# Tuning a minibinder against an NADPH-dependent FMN reductase

The binder covers a patch of helix and loop on an NADPH-dependent FMN reductase from Actinomycetes. One target helix offers proline, valine and arginine side chains. The neighbouring loops add a tryptophan, a nonpolar proline-valine-alanine stretch and several acidic residues.

Target sequence: MTARLKILAINGSERDGNTADVLRHAAEAAEQRGVDFETVDLRNTWMERCGPCGDCNDRPVACELADGVPGVVRKMVDADGIIFAAPVHGFGTSSLMQTFIERAGVGYLRFDRPLSNKVAGVISVARRYSAGEVWAQLTVNALLNRMIVVGSGFPATVHALHRGDALKDEEGLKNVTRLVHRMADMMQLLDDHRRLTGEDDLLPSGEVNERVGLALNETGASA

The minibinder has 65 residues and meets this surface with two helices.

Starting binder sequence: MTEAERQMRKQGLADAIDYNEFQRERNTKIAAKTDDEEVRARARMMVASLIEVKEVLEVRLRALD

Predicted complex (target, then binder):
Amino acid sequence: MTARLKILAINGSERDGNTADVLRHAAEAAEQRGVDFETVDLRNTWMERCGPCGDCNDRPVACELADGVPGVVRKMVDADGIIFAAPVHGFGTSSLMQTFIERAGVGYLRFDRPLSNKVAGVISVARRYSAGEVWAQLTVNALLNRMIVVGSGFPATVHALHRGDALKDEEGLKNVTRLVHRMADMMQLLDDHRRLTGEDDLLPSGEVNERVGLALNETGASA
Amino acid sequence: MTEAERQMRKQGLADAIDYNEFQRERNTKIAAKTDDEEVRARARMMVASLIEVKEVLEVRLRALD
């Protein structure tokens, strides 16, 4: 019996509220397709903000900030699909989600592109404004990581003012279900391809890392 | 800090060490396997960095004991 495919949801909400309710609904949708679903709540993750050093932008070095970010990155690497879910705060994504994107992006996710070809989904939750803008922002992040963003129809945007309101947005929750089901379909397609061909890389071997030139030191002092 | 926060931080550092070792092993294999000199050099630099970061992580984890 092979292990079940898995979606990891990254929850950028500072509270157990509407975004968490939406993710519990998403978990039910994943179970309907026999897909495991795990949520990481960034509010419960020790995250330091990115500092001024810049080393990982200049050289292929690991980030030296000792916090919980690498553990979340490992869970993403181990998952087959990833959902980025965040409430709208101040017409943008939540500060927790933004902090995570900044901390994980260059130091852990950029050079090696370990999320390449993983299936991505985005969920945004808003009272009234900017659900689409946050959805688009997080979609760009997924594309930057060379993930496969699925086309599930209408964006999985959910509207909620007060605690519990997300569960009343029937159209929004239906769009979340469609997203999760579409992610599961794509994840299964990729898994079928791997089993049938023995190939697990959709991208050509040797795809150029945008920082490859920096690995040899631009001054020629790599000796 | 509270005991709950201390345990959360300990778990975060333990998980970070695990991923550090996963990355070190992965980059070690890349360096041994690749025919591309630039990729090999990058992987070797990453391995060296990960060895140093592991020590930092371990010191900080012990400090929470």

None of these binders has been made or tested, and every structure and outcome is computed. Each variant is compared with the parent sequence, meaning the best design up to that point, and a change is carried forward only if it improves on that parent.

1. Is binding lost with Met46→Val, which shortens a side chain on the binder's second helix that lies against target Pro60, Val61 and Ala62? Yes, predicted binding declines. The variant has no reliable placement on the target. Valine is still nonpolar, but it probably cannot follow this loop as the longer, flexible methionine does.

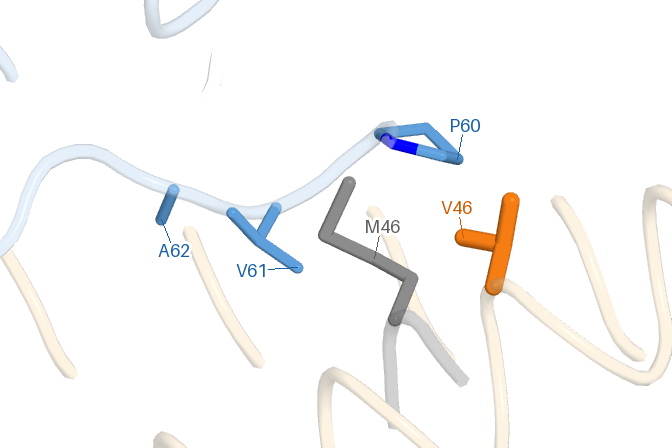
Met46→Val beside target Pro60, Val61 and Ala62, with the old side chain in gray, the new one in orange and target residues in blue. Each close-up shows one of several predicted models, with close polar atoms joined by dashes; the text goes by what most predictions agree on, which may be fewer bonds.

2. Should Met46→Arg, at the same contact with target Pro60 to Ala62, count as a gain in binding? No, it is predicted to lose binding. The bound arrangement is again uncertain. Arginine has length but carries a charge, so together with valine it suggests that the position needs both reach and nonpolar character.

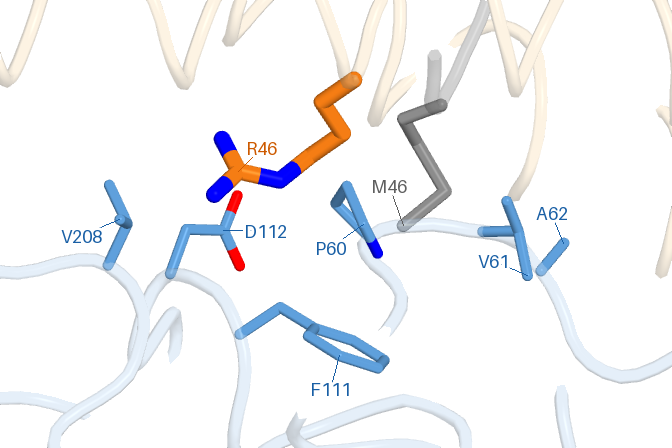
Met46→Arg with target Pro60, Val61, Ala62, Phe111 and Asp112.

3. Is there any penalty from Glu38→Asp, where the binder's glutamate rests on target Val212? None is predicted, and no bonus either, so Glu38 stays. The shorter aspartate keeps the charge but makes no lasting contact with the target, which suggests that touching Val212 is worth little.

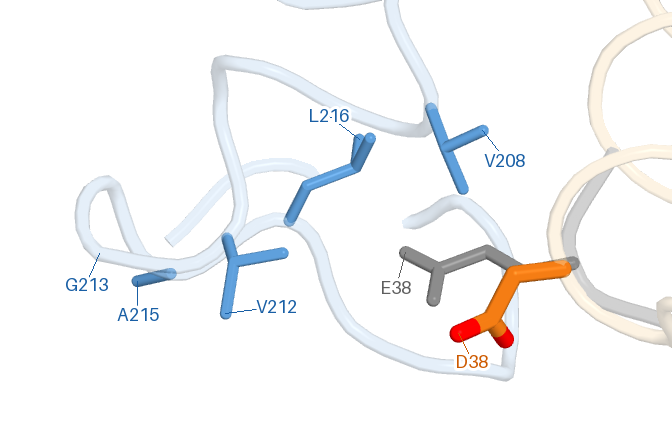
Glu38→Asp near target Val208, Val212 and Leu216.

4. How does Asp15→Thr rate, given that this aspartate on the binder's first helix only grazes target Gly71? Most likely harmful to predicted binding. The variant cannot be placed with confidence, and so light a contact does not explain the loss. One possibility is that threonine, which branches close to the backbone, sits poorly in this helix.

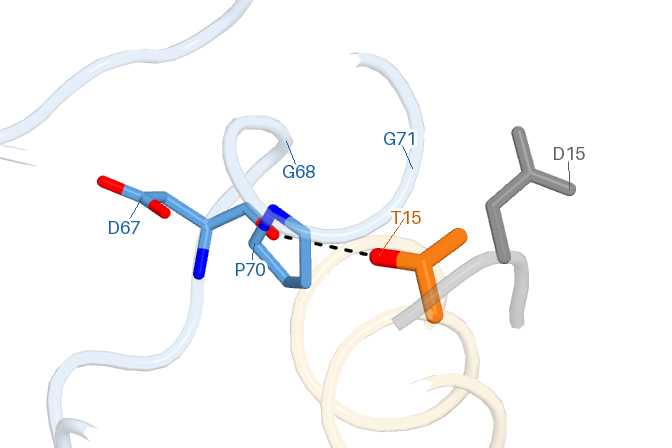
Asp15→Thr near target Asp67, Gly68, Pro70 and Gly71.

5. Does Phe22→Ala favour or disfavour binding, when it removes a binder ring that lies on target Arg74 and Val77? It disfavours binding in the prediction. No dependable complex emerges. Alanine suits a helix well, but its methyl group is probably too small to cover the valine and the nonpolar stem of the arginine.

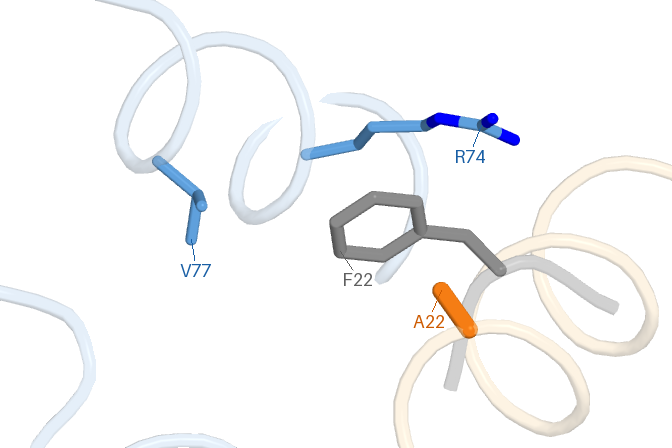
Phe22→Ala facing target Arg74 and Val77.

6. Is binding lost with Tyr19→Gln, where the binder's tyrosine nestles among Pro70, Val73, Arg74 and Val77 of the target helix? Yes, computed binding falls. The new contacts are too uncertain to describe. Glutamine can form hydrogen bonds, but it lacks the broad ring that seems to suit this largely nonpolar spot.

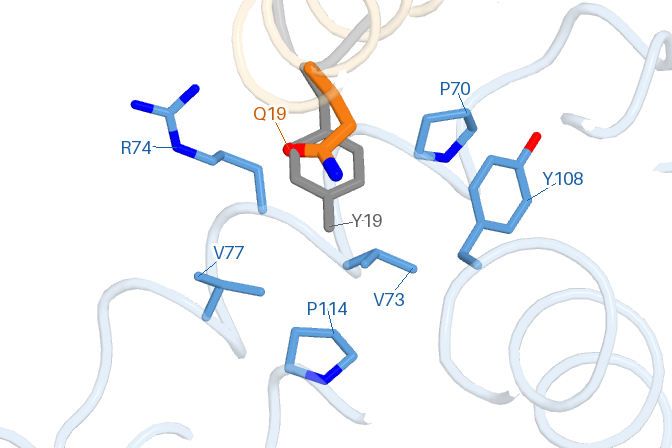
Tyr19→Gln among target Pro70, Val73, Arg74, Val77 and Tyr108.

7. Should Tyr19→Glu, replacing the same ring against target Pro70, Val73, Arg74 and Val77, be considered a gain? No, the predicted loss is large. Glutamate could in principle pair with Arg74, but the binder finds no convincing position. The likely cost is losing the ring while also pushing a charge against nonpolar side chains.

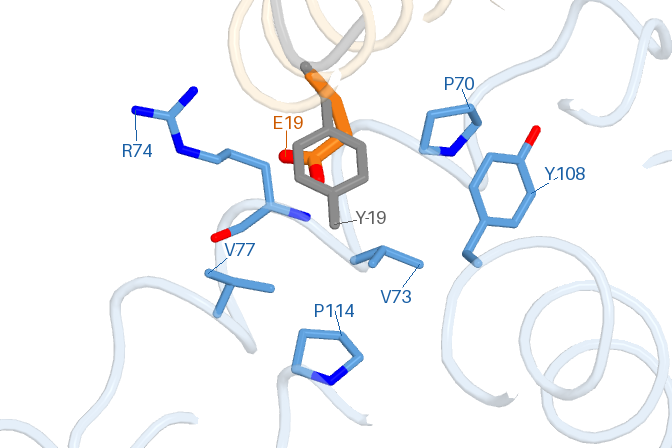
Tyr19→Glu laid onto the parent's pose, with target Pro70, Val73, Arg74, Val77 and Tyr108.

8. Any penalty from Arg26→Pro, when the binder's arginine leans on target Asp112 and forms a salt bridge with it? Yes, a penalty is predicted. Proline has no stable contact with the target, and other contacts rearrange: binder Arg60 gains a salt bridge to target Glu48, while binder Met8 leaves target Trp46. Besides removing the charge pair, proline probably distorts the first helix, since it cannot donate a backbone hydrogen bond.

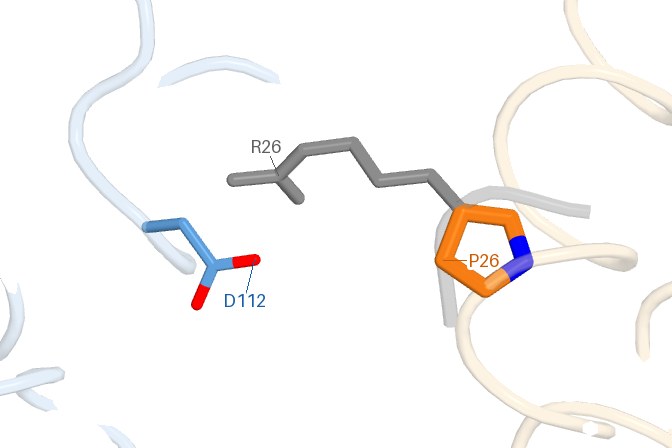
Arg26→Pro opposite target Asp112.

9. How does Phe22→Ile rate as a replacement for the binder ring on target Arg74 and Val77? Very harmful, according to the prediction. There is no trustworthy bound structure to inspect. Since alanine also loses ground, nonpolar character alone seems insufficient, and the flat shape and reach of phenylalanine probably matter.

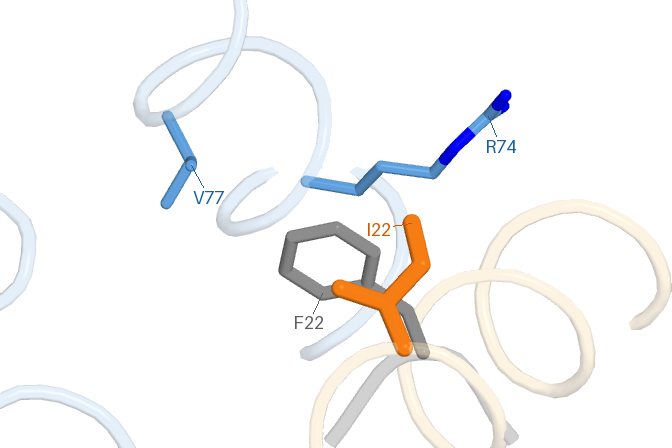
Phe22→Ile facing target Arg74 and Val77.

10. Does Leu50→Ala favour or disfavour binding, when it trims a side chain on the binder's second helix that touches target Ala62? It favours predicted binding, and Ala50 joins the parent sequence. The alanine makes no steady contact itself. Elsewhere, binder Asp15 settles on target Gly71, binder Asp18 forms a salt bridge with target Arg74, and binder Tyr19 hydrogen-bonds to the backbone of target Tyr108. In exchange, Tyr19 gives up target Pro70 and Val77, and binder Leu13 leaves target Trp46. Removing bulk from one helix may let the other seat better.

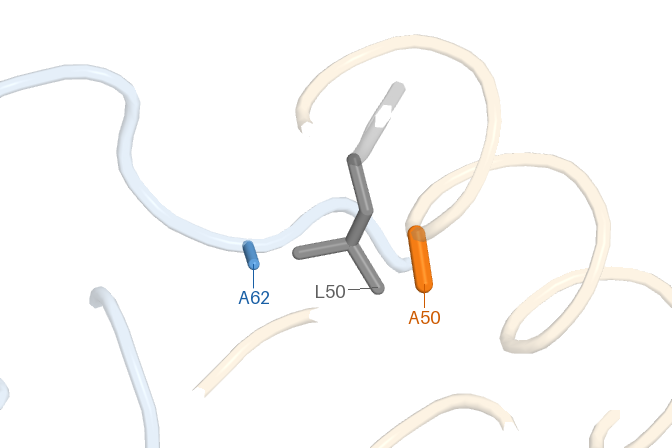
Leu50→Ala beside target Ala62.

11. Is binding lost with Arg26→Pro in this new parent, where the arginine holds target Asp112 by both a salt bridge and a hydrogen bond to its backbone, and also lies against target Pro114? Yes, predicted binding drops sharply. The binder can no longer be positioned reliably. The loss is larger than before, plausibly because the arginine now does more at the interface.

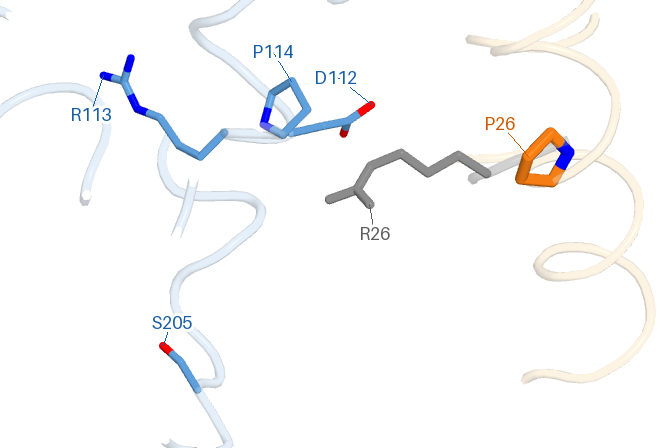
Arg26→Pro with target Asp112, Arg113 and Pro114.

12. Should Val53→Ile, which enlarges a binder side chain resting on target Glu64, count as a gain? No, it loses binding in the model. Isoleucine reaches target Ala62 as well as Glu64, but the whole binder shifts. Despite some new packing, binder Tyr19 and Arg26 lose their hydrogen bonds to the target backbone, and Arg26 leaves target Pro114. The extra bulk may lever the first helix out of its better position.

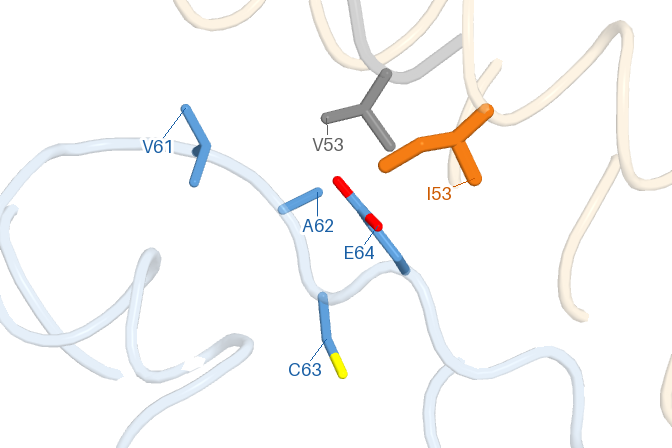
Val53→Ile along target Val61, Ala62, Cys63 and Glu64.

13. Is there a penalty from Arg9→Met, where the binder's arginine lies against target Trp46? None is expected, nor any bonus, so the parent sequence keeps Arg9. Methionine rests on the same tryptophan. This contact seems to depend on a long side chain lying against the ring, with little need for charge.

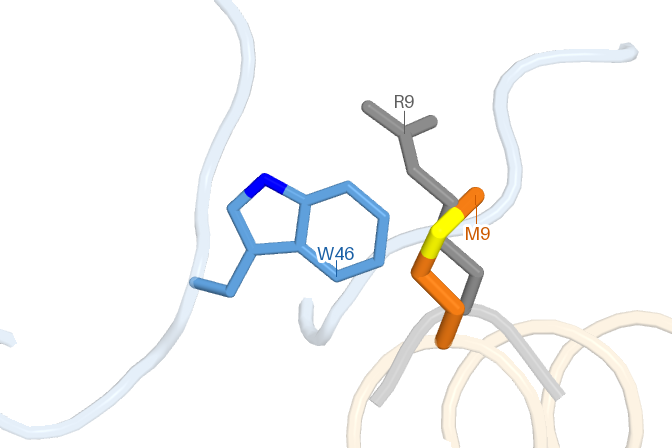
Arg9→Met against target Trp46.

14. How does Val56→Gln rate, at a position late in the binder's second helix that just brushes target Glu64? Highly beneficial to predicted binding, and Gln56 is carried forward. The glutamine has no persistent target partner, and binder Val53 loses its contact with Glu64, so the contacts do not explain the gain. A polar residue that favours helices may simply suit this spot better than valine.

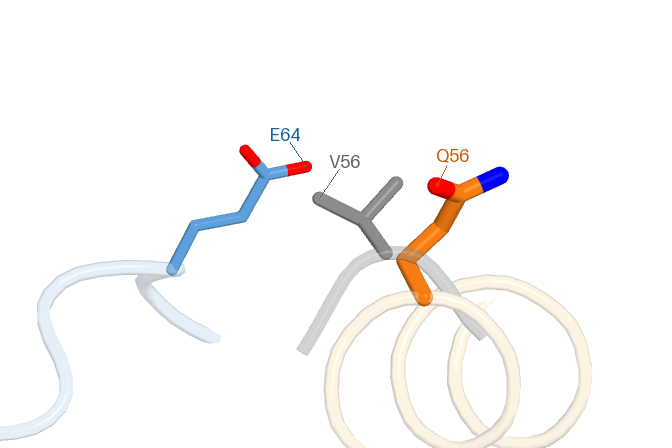
Val56→Gln near target Glu64.

15. Does Leu57→Asn favour or disfavour binding, given that the binder's leucine only skims target Glu64 and Ala66? It favours computed binding, and Asn57 enters the parent sequence. Asparagine touches the same residues just as lightly. Nearby, binder Met46 gains contact with target Val61, binder Val53 meets target Ala62, and binder Ser49 hydrogen-bonds to that alanine's backbone. Binder Ala16 lets go of target Pro70, and binder Arg42 of target Phe111 and Asp112. The benefit may come from the second helix fitting more closely along the target loop.

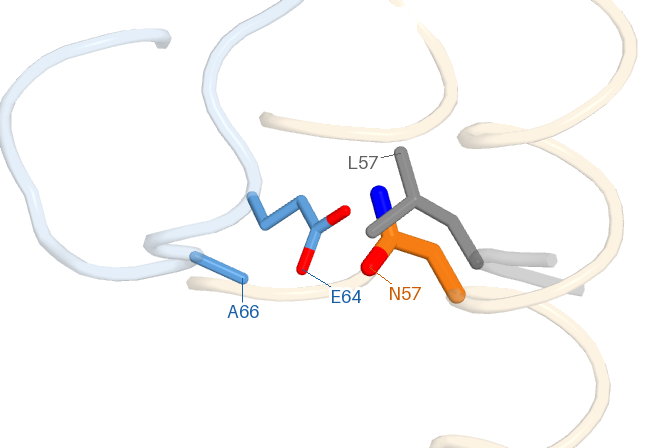
Leu57→Asn near target Glu64 and Ala66.

16. Is binding lost with Tyr19→Ser, now that the binder's tyrosine contacts target Pro70, Val73, Arg74 and Tyr108 and hydrogen-bonds to the Tyr108 backbone? Yes, predicted binding declines. Serine makes only glancing contact with Pro70 and Tyr108. It keeps a hydroxyl group, but apparently the ring is needed to fill the space and carry that group to its partner.

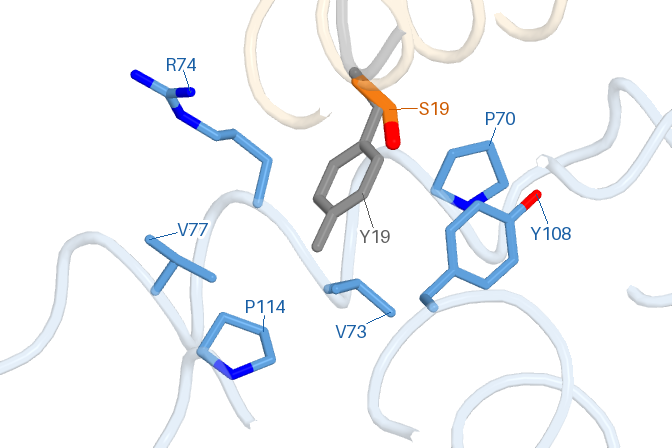
Tyr19→Ser among target Pro70, Val73, Arg74 and Tyr108.

The best design overall is variant 15, which combines Leu50→Ala, Val56→Gln and Leu57→Asn. Its predicted binding is far better than that of the starting design, and its interface is modelled with confidence.

Final binder sequence: MTEAERQMRKQGLADAIDYNEFQRERNTKIAAKTDDEEVRARARMMVASAIEVKEQNEVRLRALD

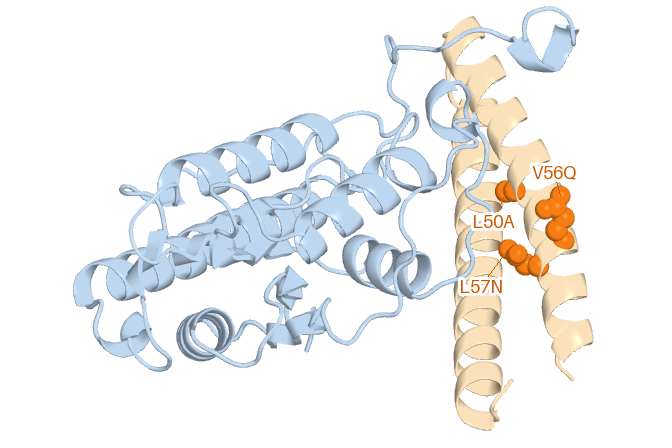
The whole final complex, with the target in pale blue, the binder in pale orange and the changed side chains Ala50, Gln56 and Asn57 as orange spheres.

On the binder's first helix, the predictions favour aromatic rings flanked by charge pairs. Tyr19 sits among target Pro70, Val73, Arg74 and Tyr108, while Phe22 covers target Arg74, Val77 and Pro114. Binder Arg26 pairs with target Asp112. Binder Asp18 pairs with target Arg74, although no variant changes that aspartate to test its importance.

On the second helix, they favour a long, flexible, nonpolar side chain, Met46, against target Pro60 and Val61. Further along the binder they prefer modest size, with alanine at 50 and valine at 53, followed by polar amides at 56 and 57. Binder positions 9 and 38 each tolerate the one change tried.

The changes to avoid, on these predictions, are removing either ring, placing a charge at binder position 19 or 46, putting proline at 26, introducing side chains that branch near the backbone at 15, 22 or 46, and adding bulk at 50 or 53.